# Designing a nanobody against a DUF493 protein

The target is a DUF493 domain-containing protein from Succinivibrionaceae, possibly just one domain of it. Its site combines exposed strands, a neighbouring loop and the end of a helix, mixing hydrophobic and positively charged side chains.

Target sequence: MTTIFEDNKQDKNQPGFKDLMQFPAVVDFRIIIDALEEDGLNKLKAEMNKLTNGQCMEVKGEPRVSSNGKYVSYTLPARVGSAELLKSVYKAVGALPFVKHIL

Starting nanobody: QVQLQESGGGLVQAGGSLRLSCAASGSNSSLLVVDWDRQAPGKQRELVATIKLSGNTEYADSVKGRFTISRDNAKNTVYLQMNSLKPEDTAVYYCNALFEDPAGNMTDYWGQGTQVTVSS

Modelled complex:
């Protein structure tokens, strides 16, 4: 199932675009790392659990490997309680040296 | 189809500077990350610098403070500015890029390399 959003029916004079997601939510983070990073998935899970207070779930699906094998993508679901935490996850995980990209 | 074109290598005296370029061209794929690697004679290939889509950068300890990776999104080009070059920086330098299509398929490309030679 793709993203589910409910329109905010109240006009608050604020931009409503940033409030389209309802929290808490389980978000499927897709994280791309160096395929040769030693223990890379466990490092990701440890960081995600630190950020989410233990709300990181098991990897979803099979890892995706890039065409020449240099990079690997994991889908890591986690429960996120606020937009602030969601933003913090993207920023903190995206800043990890072995992390190439997070979606 | 994505293509990478490396340029800027050459012979330079120690203490000098070079700027490597990695120009990307291609279809409907998004450029996610560019790595510069190098391989010196008799040594293993090593990561030199990374620039991510976010703008975050990472450097090998041996080049921190001397090399700078940067990106020009309008030209789809990544640069490696190499200052205070040392004979130990002599290597073939490779540009490696990761692309993702709208379906989420990941394709990585690497160039044929460009030689950098630093003389004493």
């Amino acid at each position: 199932m793709t993203t589910i959003f409910e329109d905010n029916k109240q006009d608050k004079n604020q931009p409503g675009f940033k409030d389209l997601m309802q929290f808490p939510a389980v978000v499927d983070f897709r994280i791309i790392i160096d395929a040769l990073e030693e223990d890379g998935l466990n490092k990701l899970k440890a960081e995600m659990n630190k950020l989410t207070n233990g709300q990181c779930m098991e990897v979803k699906g099979e890892p995706r490997v890039s065409s020449n094998g240099k990079y690997v993508s994991y889908t890591l679901p986690a429960r996120v309680g606020s937009a602030e935490l969601l933003k913090s996850v993207y920023k903190a995980v995206g800043a990890l040296p072995f992390v190439k990209h997070i979606l | 189809q994505v293509q990478l074109q490396e340029s800027g290598g050459g012979l330079v005296q120690a203490g000098g500077s070079l700027r490597l370029s990695c120009a990307a061209s291609g279809s409907n794929s998004s450029l996610l990350v560019v790595d510069w690697d190098r391989q010196a004679p008799g040594k293993q290939r090593e990561l030199v610098a990374t620039i991510k889509l976010s703008g975050n950068t990472e450097y090998a300890d041996s080049v921190k403070g001397r090399f700078t990776i940067s990106r020009d999104n309008a030209k789809n080009t990544v640069y490696l500015q190499m200052n205070s070059l040392k004979p130990e920086d002599t290597a073939v330098y490779y540009c490696n890029a990761l692309f993702e299509d709208p379906a989420g398929n990941m394709t990585d490309y690497w160039g044929q390399g460009t030689q950098v030679t630093v003389s004493s």

Structures and outcomes are computed, not measured: each replacement's effect is inferred from a prediction of the complex. Numbering is sequential along each chain, with no antibody scheme. Replacements are always in the binder, and the residues they touch are the target's. The starting nanobody is the first running best.

## CDR3 and the face around target K70 and Y71

Q: Binder N96 rests against K70, and L98 against I32 and Y71. Where does N96L/L98Y stand relative to the running best in predicted binding?

A: Far behind, with no reliable pose. Losing a polar group beside the lysine or crowding in a larger ring could each be responsible.

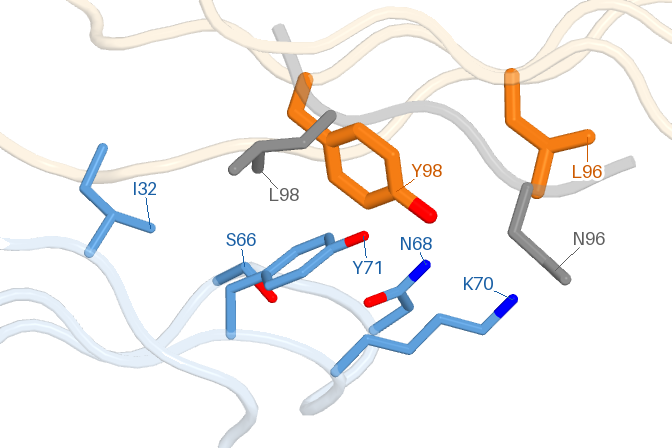
N96L/L98Y near target I32, K70 and Y71, with old side chains gray, new ones orange and target residues blue. Here and below, any dashes link polar atoms that lie close in one sampled model; some don't hold up in repeat predictions, and the text doesn't count them.

Q: Binder L98 lies against I32 and Y71, and G104's backbone hydrogen-bonds to R64. Is L98V/G104E a predicted gain, loss or wash?

A: A loss. Valine keeps Y71 but misses I32, and glutamate only grazes R64. The pose shifts, and binder D35 and T50 lose their bonds to K100. Valine may be too short to bridge the hydrophobic patch.

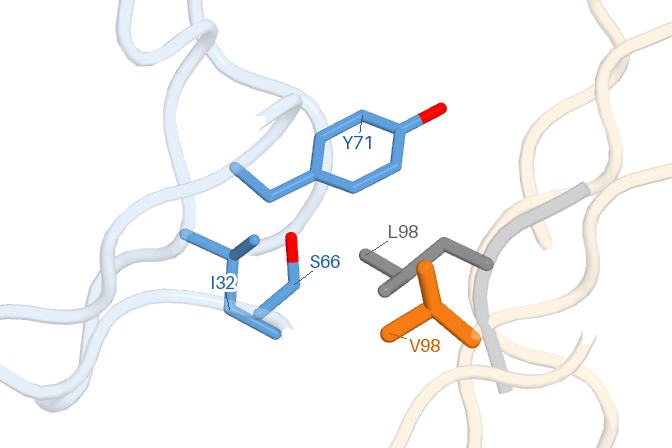
L98V beside target I32, S66 and Y71.

Q: Binder L32 touches H101, L98 touches I32 and Y71, and D108 hydrogen-bonds along the S66–K70 loop. Does L32F/L98I/D108G leave predicted binding intact?

A: No, it impairs it, and the pose is uncertain. Glycine removes the side chain holding that loop, a plausible cause, though the other replacements may contribute.

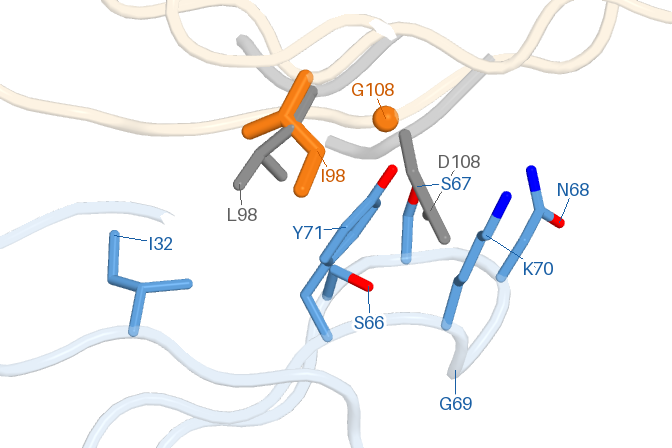
L98I/D108G, overlaid on the earlier pose, near target I32 and S66–Y71.

Q: Binder D35 forms salt bridges with K70 and K100 and hydrogen-bonds to Y71. L53 touches H101, and N56 brushes G94 and A95. Where does the prediction place D35P/L53I/N56S?

A: Behind the running best, without a dependable pose. Proline cannot pair with the lysines and may also distort the binder's strand.

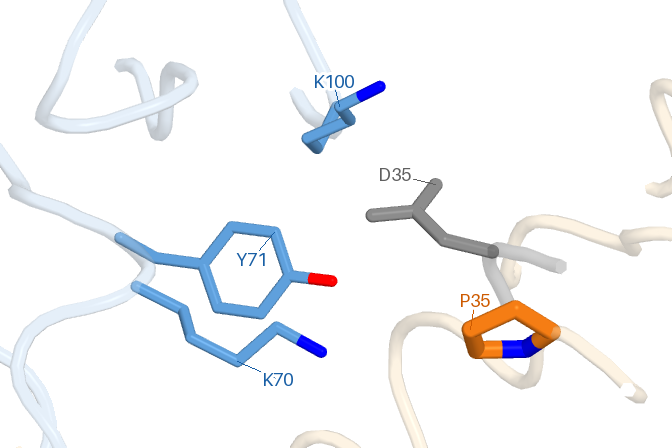
D35P among target K70, Y71 and K100.

Q: Binder G104 bonds to R64 through its backbone, while D108 grips the S66–K70 loop. Is G104S/D108N expected to be a gain, loss or wash?

A: A large loss, with no settled pose. Asparagine is about aspartate's size, so the loop may need the charged carboxylate itself. Serine could also restrict a turn that glycine allows.

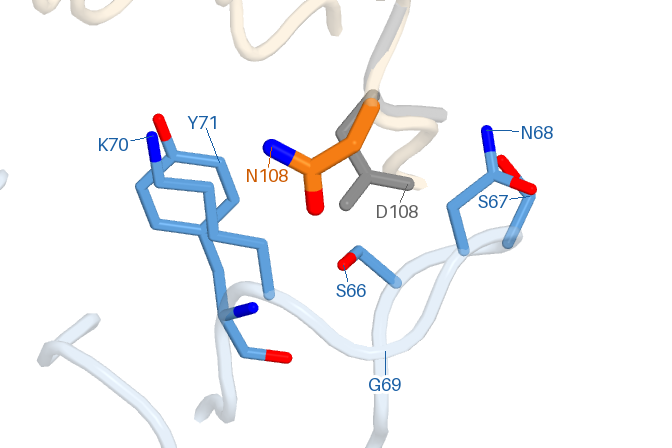
D108N, overlaid on the earlier pose, beside target S66–Y71.

Q: Binder N56 skims G94 and A95, and N96 leans on K70. Does N56S/N96D preserve predicted binding?

A: No, it weakens it. D96 gains a salt bridge to K70, but S56 makes no lasting contact and the pose moves, costing the D35 and T50 bonds to K100 and E58's contact with P97. Binder D35 and D37 already pair with K70, so another acid may be too many.

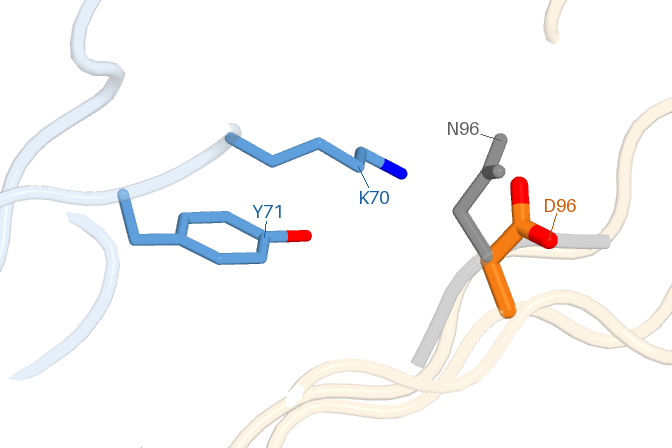
N96D next to target K70 and Y71.

Q: Binder D35 links K70, Y71 and K100, L53 meets H101, and D108 holds the S66–K70 loop. How does D35N/L53Q/D108T compare in predicted binding?

A: It falls far behind, and no trustworthy pose emerges. Removing both acids probably matters at this lysine-rich site, but their shares cannot be separated from that of L53Q.

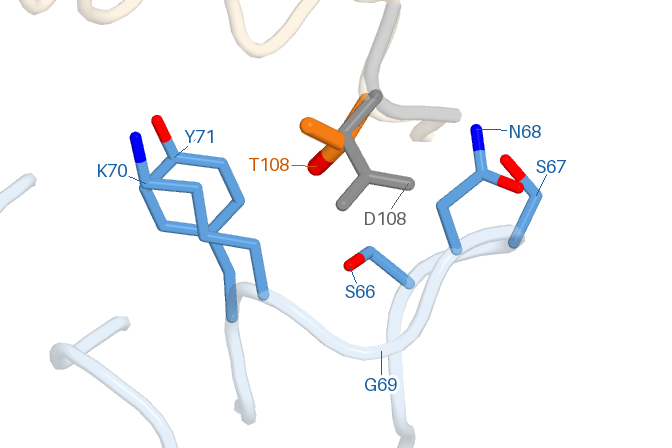
D108T, overlaid on the earlier pose, beside target S66–Y71.

## Position 58 and the rim around target P97

Q: Binder E58 sits against P97, and T107 just reaches S67. Is E58W/T107S a predicted gain, loss or wash?

A: A wash, so neither replacement is kept. Tryptophan also sits against P97, and serine just reaches S67. This contact with proline apparently needs no charge and gains little from a large ring.

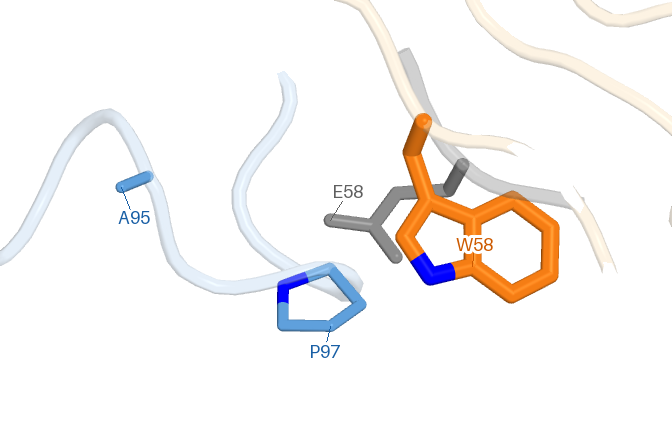
E58W near target A95 and P97.

Q: Binder N56 grazes G94 and A95, E58 touches P97, and D108 anchors the S66–K70 loop. Does predicted binding survive N56F/E58Y/D108E intact?

A: No, it declines, and the pose is unresolved. Since position 58 tolerated a ring, suspicion falls on the other replacements. Glutamate keeps the charge at 108 but may be too long for the loop.

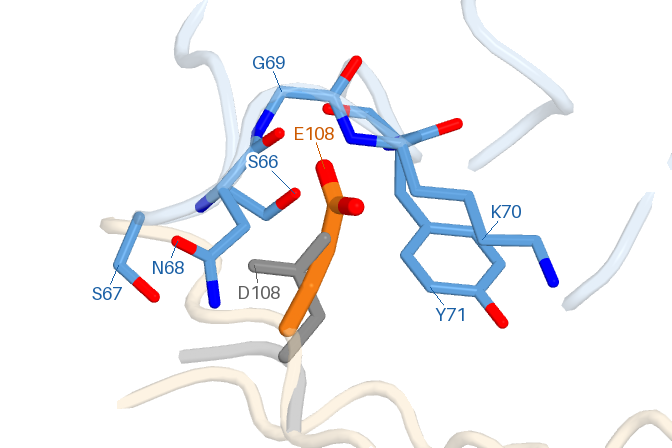
D108E, overlaid on the earlier pose, beside target S66–Y71.

Q: Binder E58 contacts P97, and L98 covers I32 and Y71. Where is E58N/L98D expected to stand?

A: Far behind the running best, with no convincing pose. Burying a charge against a hydrophobic patch is costly, making L98D the likelier cause.

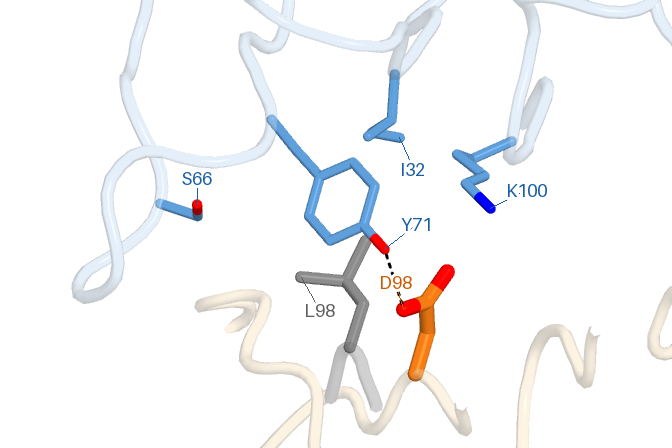
L98D near target I32, S66, Y71 and K100.

## CDR1, CDR2 and the tip of CDR3

Q: Binder S30 has no consistent contact, and L53 rests on H101. Is S30R/L53I a predicted gain, loss or wash?

A: A gain, and this design becomes the running best. Binder R30 lies against N8 and forms a salt bridge with D11, while binder N73 hydrogen-bonds to F5's backbone. I53 only brushes E6 and H101. Engaging the target's acidic N-terminal stretch may explain the gain, though neither replacement is tested alone.

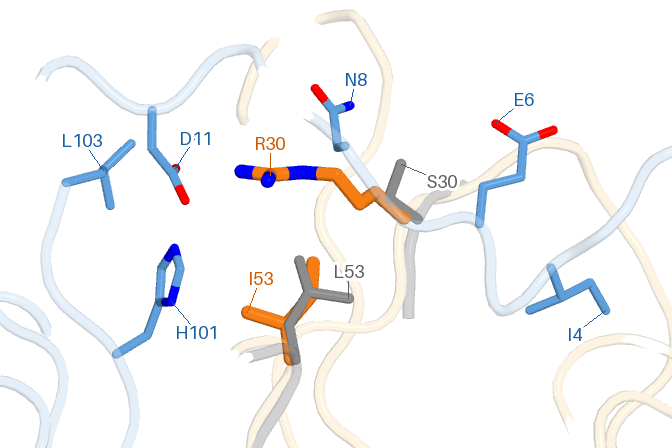
S30R/L53I near target E6, N8, D11 and H101, with the old binder overlaid on the new pose.

Q: Binder S54 makes no lasting contact, N56 skims G94 and A95, and E100 forms a salt bridge with target R30. Does S54G/N56R/E100I leave predicted binding intact?

A: Yes, and it improves it greatly, so all three replacements join the running best. I100 settles against I32 and R56 against A95, while G54 stays clear of the target. Binder G104's backbone now bonds to target R30, N96 bonds to Y71, and D108 also rests on K70, although N73 loses its bond to F5. Extra hydrophobic cover may be worth more than an exposed salt bridge, but the credit belongs to the set.

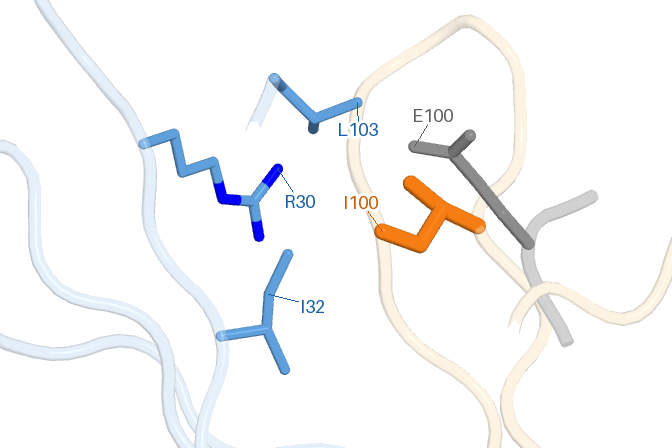
E100I beside target R30, I32 and L103.

Q: Binder R30 now only grazes I4, E6 and N8, V34 touches F5, and G104's backbone bonds to target R30. Where does R30F/V34I/G104S stand in predicted binding?

A: Behind the running best. Serine keeps the backbone bond, but neither F30 nor I34 holds a contact. A looser hold on the target's N-terminal stretch is a possible reason.

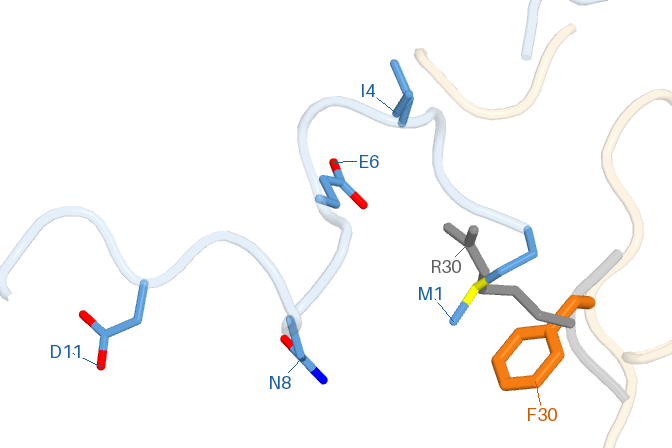
Binder R30F near target I4, E6, N8 and D11.

Q: Binder R30 brushes I4, E6 and N8, and E58 touches P97. D35 links K70, Y71 and K100, close to the like-charged target D34. Is R30G/D35G/E58D a predicted gain, loss or wash?

A: A loss. G30 makes a backbone hydrogen bond with I4, and D58 still touches P97. But G35 gives up the aspartate's contacts, and binder N96 loses its bond to Y71. Emptying this polar centre probably outweighs any relief from repulsion.

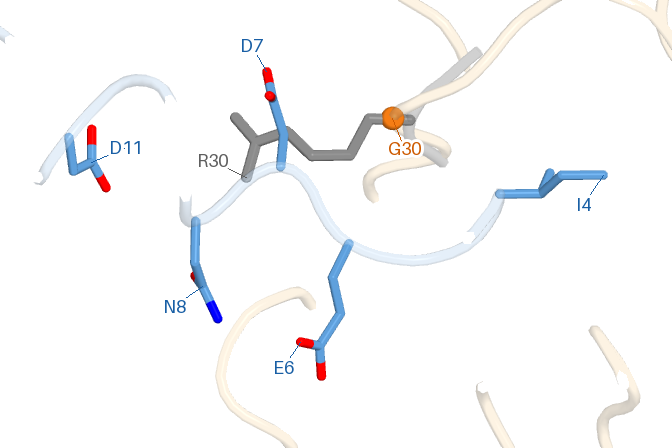
Binder R30G near target I4, E6, N8 and D11.

## Target F5, the lysines and the S66–K70 loop

Q: Binder L31 lies against I4 and F5, with a backbone bond to I4, and D35 bridges K70 and K100 while bonding to Y71. Does L31I/D35N keep predicted binding intact?

A: No, it impairs it. I31 retains only F5. N35 hydrogen-bonds to Y71 and K100 but cannot form salt bridges. Either the lost charge or the lost hold on I4 could account for the result.

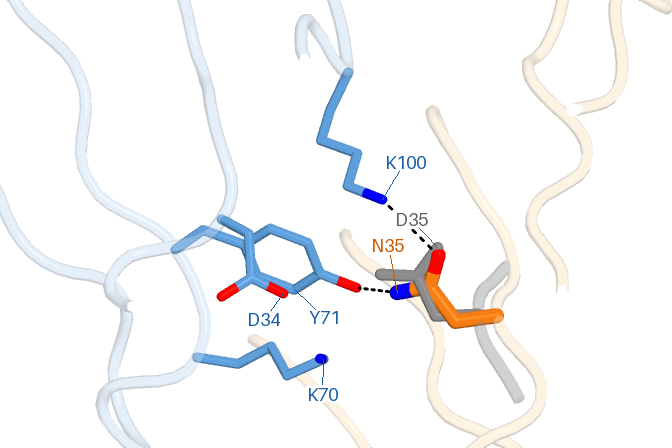
D35N among target D34, K70, Y71 and K100.

Q: Binder K52 hydrogen-bonds to the backbones of G94, L96 and V99, G54 has no regular contact, and G104's backbone bonds to target R30. Where does the prediction put K52R/G54I/G104E?

A: Far behind the running best, even though E104 forms salt bridges with target R30 and R64. R52 misses L96, I54 finds no steady partner, and binder D35 loses its salt bridge to K100. Lysine's compact tip may suit the carbonyls at the helix end better, and either glycine may be needed for loop shape.

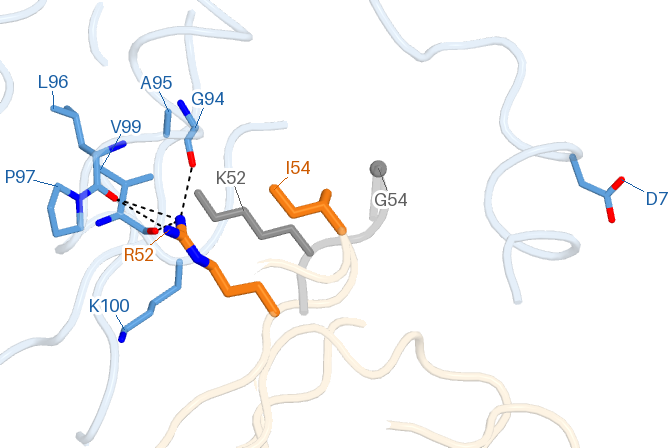
K52R/G54I near target G94, L96, V99 and K100.

Q: Binder D35 pairs with K70 and K100, A97 just reaches Y71, and L98 covers I32 and Y71. Is D35K/A97E/L98Y a predicted gain, loss or wash?

A: A large loss, with no reliable pose. A lysine between the target's lysines should be repelled, and the larger side chains at 97 and 98 may not fit.

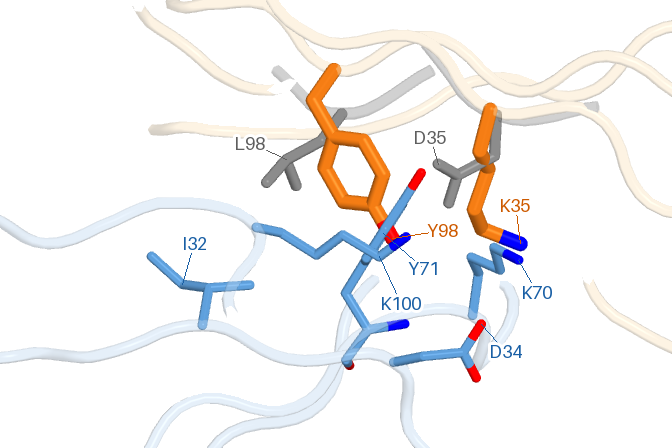
D35K/L98Y, overlaid on the earlier pose, near target I32, K70, Y71 and K100.

Q: Binder S27 has no stable contact, S29 skims T3 and I4, and D108 holds the S66–K70 loop. Does S27Y/S29E/D108L leave predicted binding intact?

A: No, it impairs it severely, leaving the pose uncertain. Leucine's side chain cannot accept the loop's hydrogen bonds, a likely cause, although the CDR1 replacements may add to it.

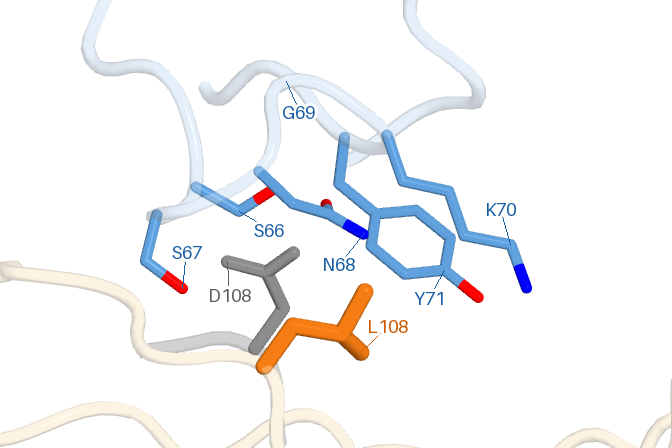
D108L beside target S66–Y71.

## What the target wants from a binder

The best design carries S30R/L53I/S54G/N56R/E100I. It is predicted to bind far better than the start, with a confidently modelled interface.

Final nanobody: QVQLQESGGGLVQAGGSLRLSCAASGSNSRLLVVDWDRQAPGKQRELVATIKIGGRTEYADSVKGRFTISRDNAKNTVYLQMNSLKPEDTAVYYCNALFIDPAGNMTDYWGQGTQVTVSS

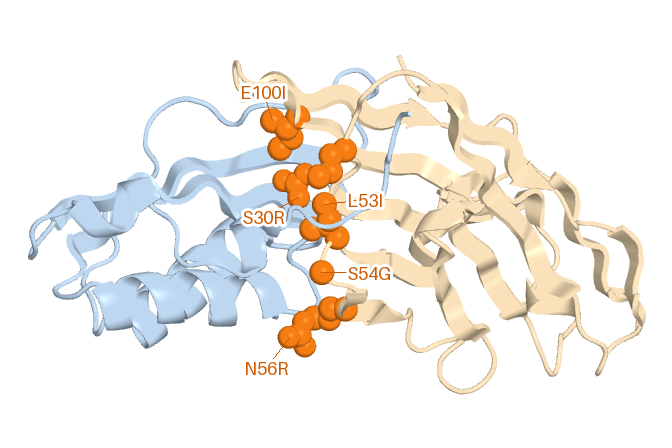
The final complex, with the target pale blue, the binder pale orange and side chains that differ from the start as orange spheres.

The predictions favor aspartate at binder 108 for the target's S66–K70 loop, and aspartate at 35 between target K70 and K100. Every design replacing either fares worse, though always alongside other replacements. They also favor neutral asparagine at binder 96 and lysine at 52 for the backbone at the helix end.

Target I32 and Y71 appear to want aliphatic cover: leucine at binder 98, with isoleucine at 100 adding to I32, beside the untested M106. Target I4 and F5 meet binder L31, and F5 also meets V34. Binder R30, I53, G54 and R56 belong to the favored combination without being individually established, while position 58 shows some tolerance.

The predictions argue against resizing or charging binder 98, replacing G104, and removing the central acids. They also caution against chasing salt bridges: designs that add them at binder 96 or 104 lose established contacts elsewhere and fall behind.